How does an antibody grip a patch crowded with positive charge yet broken by greasy side chains? On the UPF0102 protein A2382_02070 from the Microgenomates group, the site mixes lysines and an arginine with aromatic loop residues and a helical methionine. Every structure and effect on binding described here is computed, and however reasonable, none has been measured.

Target: MKKKNLTTGKLGEEIAEKFLKSKNYQIIDKNWGNKFGEIDLICRKNNIYVFVEVKTKVGDYFGTPENMFDQRKLFKVKKMANAYLTKHGLINTQSRIDVVAITLDRNRNTQNINHYEAVY

Starting antibody Fv: VH: QVQLVESGGGVVQPGRSLRLSCAASGFTFSDYDMHWVRQAPGKGLEWVALITRSGDKKYYADSVKGRFTISRDNSKNTVYLQVNTLRAEDTALYYCAREGGPEDSDEPNYFAYWGQGTLVTVSS VL: QSVLTQPPSVSAAPGQMVTISCSGSSSNIGFLAASWYQHLPGTAPKLLIYDNDERPSGIPDRFSGSKSGTSVTLGITGLQTGDEADYYCGTGDIVLERAVFGGGTKLTVL

The predicted pose of the binder on its target:
């Protein structure tokens, strides 16, 4: 009952969080930022900070590869990641940008999860 | 088809309060972040406040922070601006604006739709 | 003082061309897309350009936008007397956590 009010995007973020936990990522923060810029998930694994953009769609299609790896959007995520590292005194720490793509069926069940590492 | 109609302006003395309203129609109101923008006589446009579509986040210009409160009622398709402790420099035409345009955008940080404004005059 | 800096005025004769600059910083124009508005007295502002260089339906192609680094430019060719107005750039600012407008540019068509 509690999950029936989640948007597709918020549901996808919950799924991505659980998926990354299952792969031994430590979840550091979620939805960090403000209205003008936000990072969906901030994780750590093997002393590397991993900033995650979550993409969620209902059905079988994510669009073209260019839509999944839109360089303008990834550049914004990179800038937000740098702001996070600076604020927390982590400027010399290794980091990367990942994409987690979630496909839901029409019943909102997970159909597929694709994890793309170091996309920027 | 998209319409935004502001109301609630008027002439008030310094230190008093007004509640501005913006009634929206012609679109799914709960899908959009809403803004207030003002223009004082002889001055440029000044952004005042925004409220996100769910109402969970609110942002204010420094000039009004602590004195103005933005709110929304998605069941009435209305956004409000409570303007408290009014000062002479708050005299302005207050516009309601919907974020974005007719196209879908991941980052709709522009305003295709504006109301006609409601005038607030702060005078003794 | 405006976060986004525009010249206070520009002018040119009918049929000629002008550009209006808008200078920002890495936290606004360098981070987010900008937009341009025409504002005539007694009317609501009118969107001319969004996403730096896109025109909404109904805006003629003599209006154009471009972005370079932390600045954007509005170009108007084939000037008409009806173009006499105030012009504003706008965007968001990630650090100030708000939307921002430039101070405006008054265009006079001689």

Binder residues carry H: or L: for the heavy or light chain and are numbered sequentially along each. Target residues have no prefix. In the starting model, H:D33 and H:E99 form salt bridges with K35, while the light chain meets N34, F36 and the helical surface around M80. Each candidate is built on, and compared with, the template, meaning the best design so far.

What follows from H:K57→H/L:L32→V/L:E97→H, in CDR-H2, CDR-L1 and CDR-L3?

Prediction: The candidate is less likely to bind, by the model. In the template, L:L32 rests against F36, L:E97 hydrogen-bonds to N34, and H:K57 has no lasting partner. The candidate cannot be placed reliably, so no single edit can be blamed.

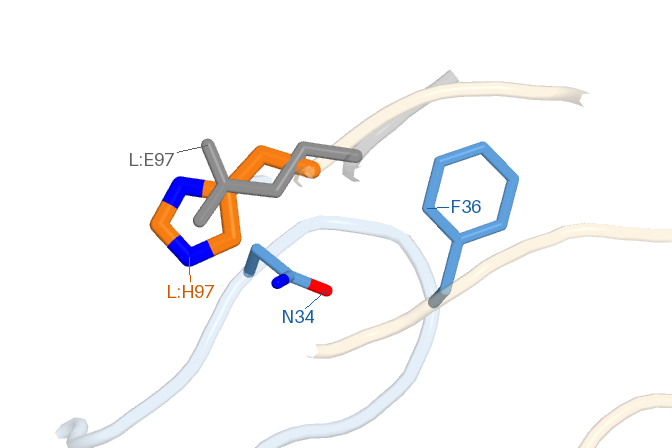
L:E97→H is shown near N34 and F36, with the old side chain gray, the new one orange and target residues blue. The close-ups each come from a single predicted structure, whose polar contacts are dashed; the discussion ignores those that don't recur across predictions.

How does L:E97→Y fare alone?

Prediction: The predicted effect is negative. A bulky, neutral ring may be unable to reproduce the glutamate's hydrogen bond to N34, though no dependable pose emerges to confirm this.

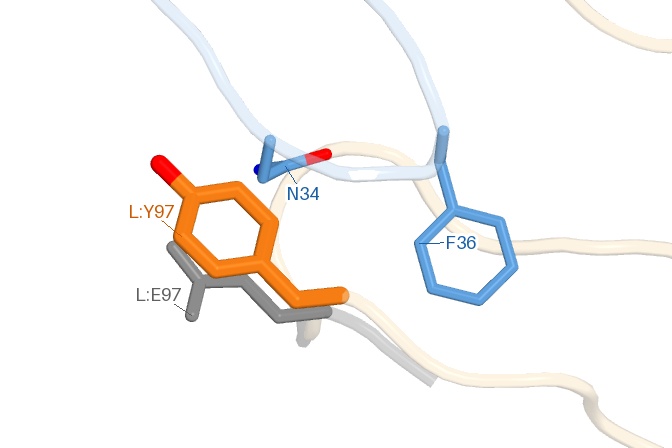
L:E97→Y is overlaid on the template's pose beside N34 and F36.

What about H:D33→K/H:E107→Y/L:E97→F, in CDR-H1, CDR-H3 and CDR-L3?

Prediction: Predicted affinity falls sharply. The edits remove acids paired with K35, K76 and N34, respectively, and leave the binding geometry uncertain. Losing salt bridges while adding a lysine plausibly suits this basic surface poorly.

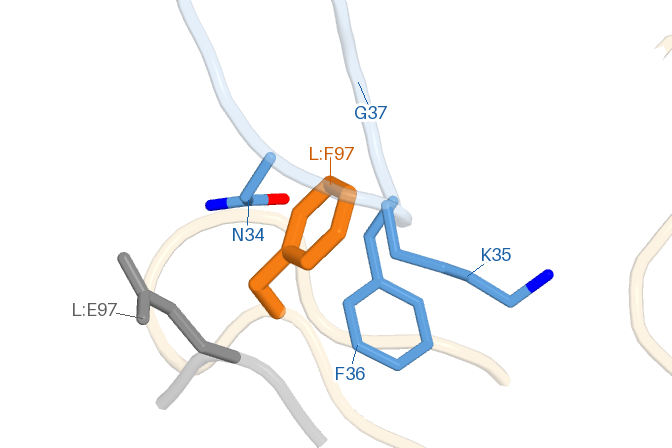
L:E97→F is overlaid on the template's pose near N34, K35, F36 and G37.

What does L:F31→K do in CDR-L1?

Prediction: It is predicted to be damaging. The phenylalanine lies against K76, K79 and M80, and a lysine there would probably be repelled by the first two. The model finds no trustworthy placement.

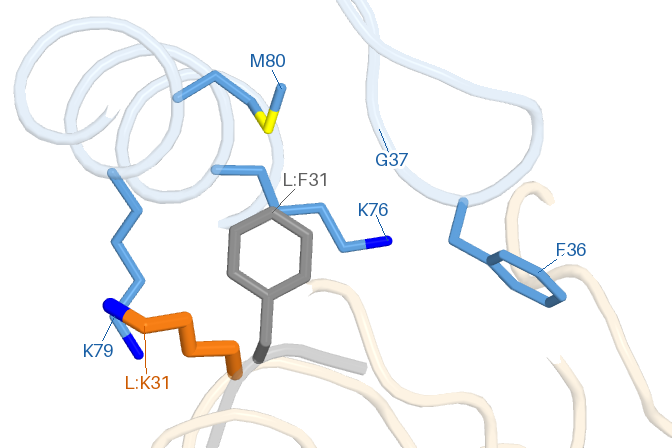
L:F31→K is overlaid on the template's pose near K76, K79 and M80.

And L:F31→N, at the same position?

Prediction: Predicted affinity rises, and this becomes the template. Asparagine trades the ring's contacts for a hydrogen bond to N82, and the binder shifts. H:E107 switches its salt bridge from K76 to K79, L:I94 moves from M80 to A83, and L:V95 reaches T86. A neutral amide seems to offer polarity without lysine's repulsion.

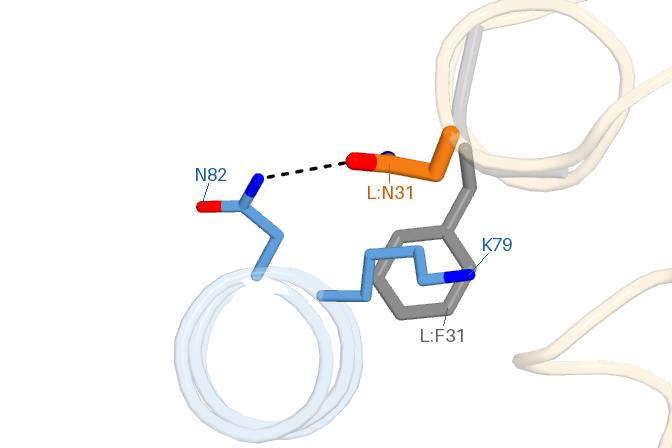
L:F31→N appears with K79 and N82, the old binder superposed on the new pose.

How does the model respond to H:L50→F/H:E107→Y/L:L32→I?

Prediction: The predicted effect is strongly negative. In the template, H:L50 of CDR-H2 contacts K35, H:E107 pairs with K79, and L:L32 meets F36. Lost charge pairing or altered shape could be responsible, but the candidate's pose is too uncertain to say.

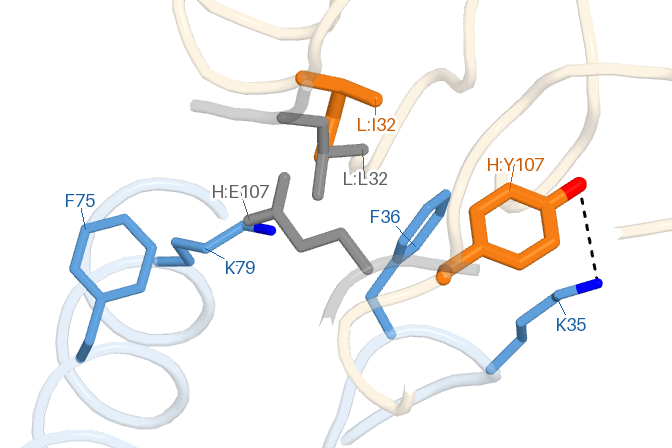
H:E107→Y/L:L32→I is shown with K35, F36, F75 and K79.

What comes of H:D106→P/L:E97→K/L:R98→Q, in CDR-H3 and CDR-L3?

Prediction: Binding becomes far less likely, by the model, with no reliable pose. The template's salt bridges from H:D106 to R72 and from L:E97 to K87 can no longer form, whereas L:R98 only grazes F36 to begin with. The missing acids are the likelier cause, though neither edit is isolated.

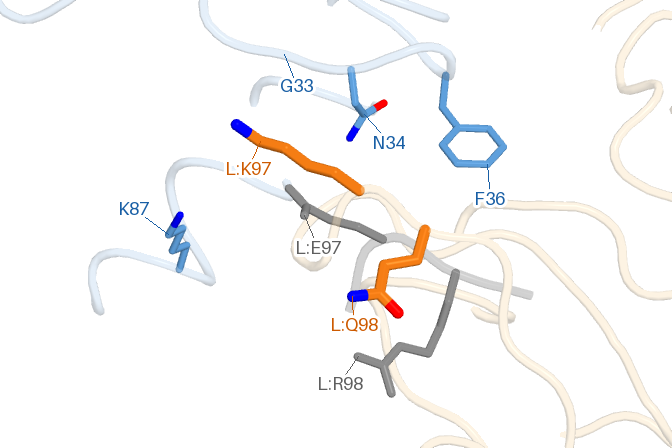
L:E97→K/L:R98→Q is shown with G33, N34, F36 and K87.

What happens with L:N31→F/L:I94→V/L:V95→W, a reversion joined to two CDR-L3 edits?

Prediction: The combination is predicted to be advantageous, and all three edits enter the template. L:F31 gives up the N82 hydrogen bond and returns to K76, K79 and M80. L:V94 keeps the backbone hydrogen bond to N34 and the F36 contact, exchanging A83 for M80. L:W95 covers M80 and A83, in place of valine's A83, T86 and K87. As the pose shifts, H:E107 returns to K76, and H:D106 leaves R72 to sit near the like-charged D70. Better burial of M80 may outweigh that cost, but the credit belongs to the set.

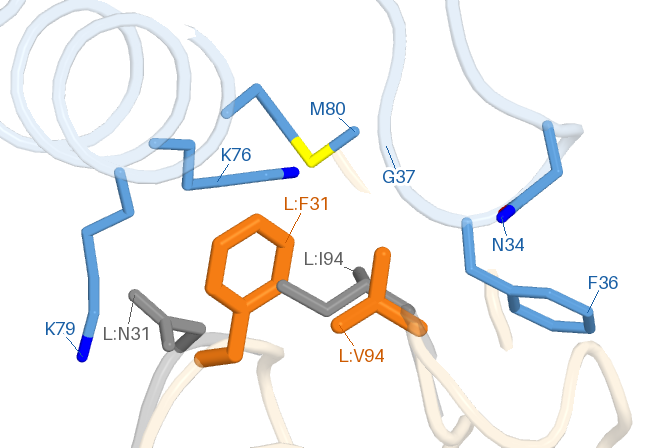
L:I94→V/L:N31→F appears with N34, F36, K76, K79 and M80, the old binder superposed on the new pose.

What is the effect of L:R98→A in CDR-L3?

Prediction: It is predicted to be tolerated, with about no change, and the template keeps arginine. Either residue merely brushes F36, suggesting that the long side chain contributes little here.

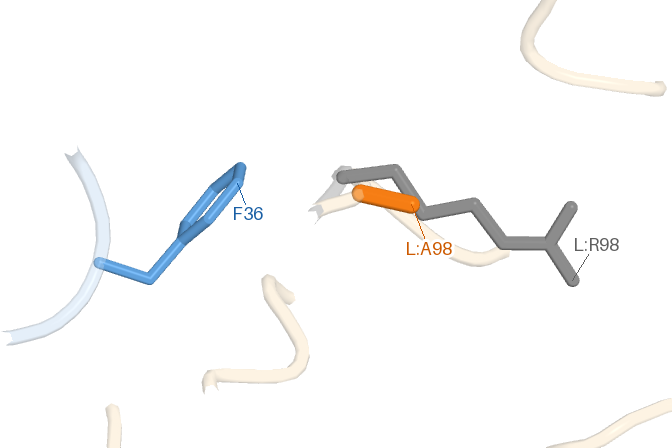
L:R98→A is shown beside F36.

How does H:E107→F fare in CDR-H3?

Prediction: Modelled affinity falls. The ring lies against R72 and K76 but cannot keep the K76 salt bridge. Elsewhere, L:L32 gains K76 and L:V94 loses M80. Charge pairing appears to be worth more than extra packing at this position.

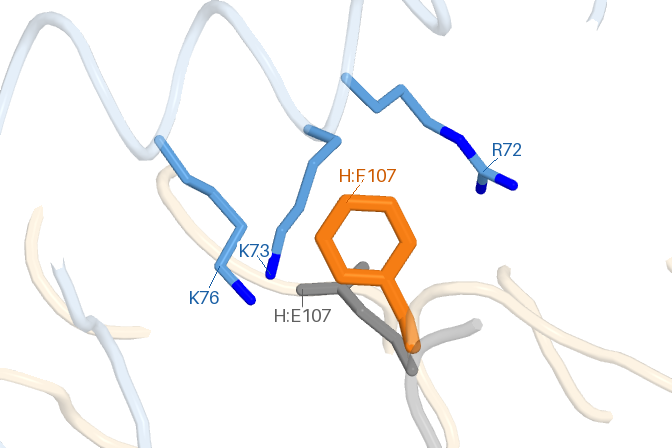
H:E107→F is shown with R72, K73 and K76.

What results from L:G30→L/L:V94→L/L:R98→A, in CDR-L1 and CDR-L3?

Prediction: The set is predicted to be very damaging. L:L30 loses glycine's faint contact with F75 and K79, while L:L94 and L:A98 keep their predecessors' partners. The binder shifts, gaining salt bridges to R72 and K79, but H:L50 leaves F36, and H:Y59 loses both its N34 contact and its hydrogen bond to the K35 backbone. That looser hold on the loop may matter, although the edited residues' own contacts do not explain the drop.

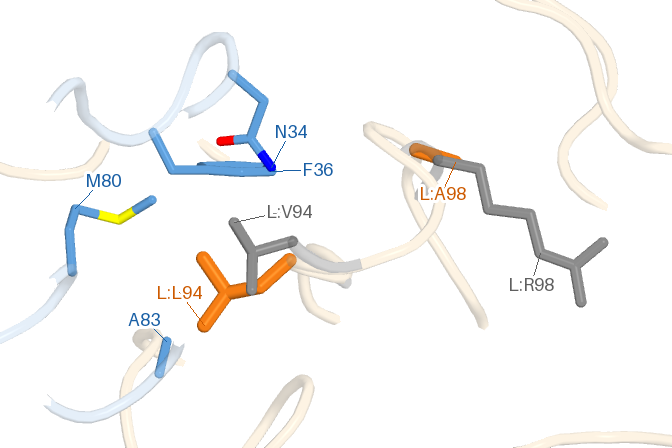
L:V94→L/L:R98→A appears with N34, F36, M80 and A83, the old binder superposed on the new pose.

And what results from L:G30→L/L:V94→L/L:A99→V?

Prediction: The predicted effect is positive, and these edits are carried forward. L:L30 again has no stable partner and L:L94 holds the same contacts, but L:V99 presses against F36, which alanine only skims. In the shifted pose, H:N109 also meets F36, H:E107 adds K79, and H:D106 moves from D70 to R72, while H:L50 loses F36 and H:Y59 loses N34. Comparison with the previous candidate suggests that valine helps enclose F36, though the two also differ at L:98.

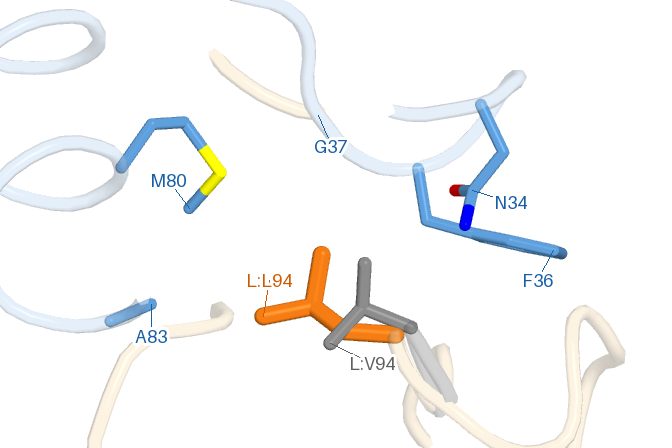
L:V94→L appears with N34, F36, M80 and A83, the old binder superposed on the new pose.

What does H:L50→I do in CDR-H2?

Prediction: The candidate is less likely to bind, by the model. Both isomers touch K35, so the contacts leave this unexplained. Branching nearer the backbone may fit less comfortably.

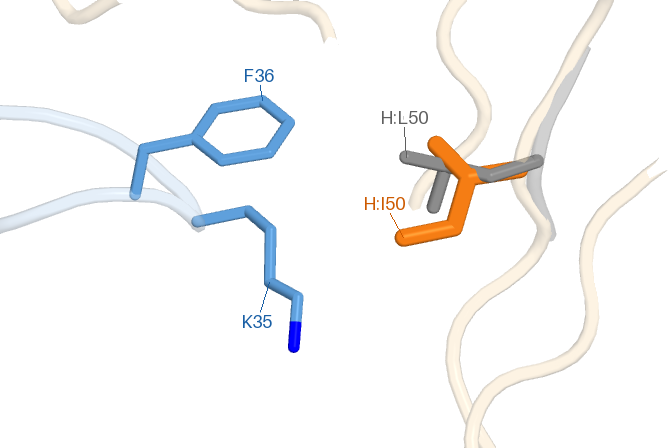
H:L50→I is shown with K35 and F36.

How about H:G101→N/H:N109→F/L:W95→I, in CDR-H3 and CDR-L3?

Prediction: Predicted affinity falls. H:101 stays without a steady partner, H:F109 adds K35 to the F36 contact, and L:I95 keeps A83 but exchanges W32 and K87 for T86. CDR-L1 gains contacts with F36, F75 and K79 while losing A83, H:D106 stops leaning on R72, and the salt bridge from H:E107 to K76 breaks. Losing that bridge or tryptophan's broad surface could each contribute.

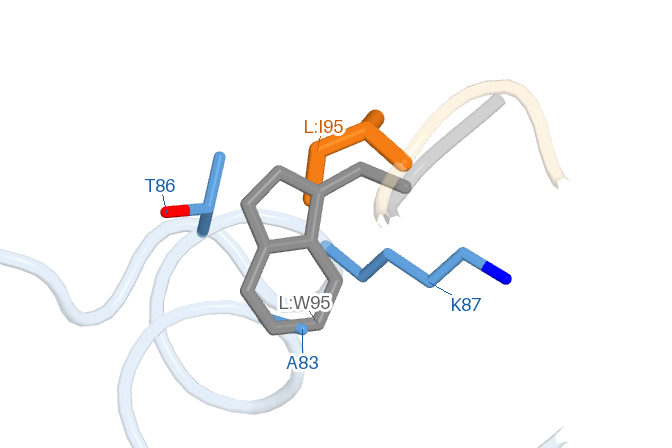
L:W95→I appears with A83, T86 and K87, the old binder superposed on the new pose.

What follows from L:G92→E in CDR-L3?

Prediction: The predicted effect is large and negative. Where glycine scarcely reaches F36, glutamate contacts it and hydrogen-bonds to N34. The binder moves, however, and despite other new contacts with those residues, H:Y59 loses K35, H:D106 its packing against R72, and H:E107 its K76 salt bridge. There is probably too little room here for a long, charged side chain.

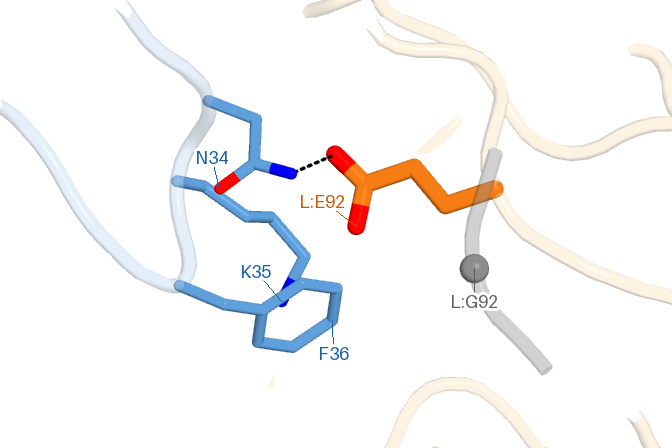
L:G92→E is shown with N34, K35 and F36.

What happens with H:D106→I in CDR-H3?

Prediction: This candidate is more likely to bind, by the model, and becomes the template. Isoleucine gives up aspartate's salt bridge to R72 but lies against R72, K73 and K76, presumably along their hydrocarbon stems. H:D104 gains a backbone hydrogen bond to R72 and also pairs with its charge, which may make an acid at H:106 dispensable. L:L32 picks up F36 and M80.

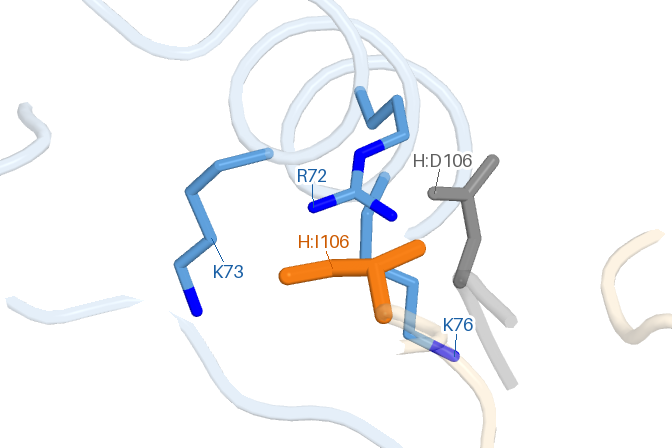
H:D106→I is shown with R72, K73 and K76.

That candidate is the best overall. It differs from the start by H:D106→I/L:G30→L/L:I94→L/L:V95→W/L:A99→V and is far more likely to bind, by the model, with a confidently predicted interface.

Final design: VH: QVQLVESGGGVVQPGRSLRLSCAASGFTFSDYDMHWVRQAPGKGLEWVALITRSGDKKYYADSVKGRFTISRDNSKNTVYLQVNTLRAEDTALYYCAREGGPEDSIEPNYFAYWGQGTLVTVSS VL: QSVLTQPPSVSAAPGQMVTISCSGSSSNILFLAASWYQHLPGTAPKLLIYDNDERPSGIPDRFSGSKSGTSVTLGITGLQTGDEADYYCGTGDLWLERVVFGGGTKLTVL

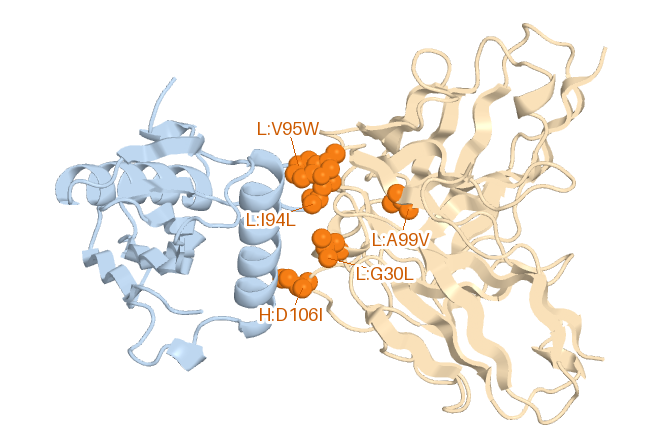
The whole final complex shows the target in pale blue, the binder in pale orange and the side chains that differ from the start as orange spheres.

The predictions favor a binder that combines well-placed acids with a largely nonpolar enclosure for F36. H:D33 and H:E99 pair with K35, which H:L50 and H:Y59 flank, while H:D104 pairs with R72 and H:E107 with K76 and K79. Around F36 sit H:N109 and aliphatic side chains at L:32, L:94 and L:99, and N34 meets L:E97 and takes a backbone hydrogen bond from L:94. Isoleucine suits H:106. Tryptophan at L:95 reaches W32 and K87, although its support comes only from combined edits, and L:31 can take phenylalanine or asparagine, depending on its neighbors.

The predictions disfavor lysine at L:31, aromatic replacements for H:E107 or L:E97, and isoleucine at H:50. They also disfavor glutamate in place of L:G92: even on so basic a target, an acid appears to help only where it has room and a suitable partner.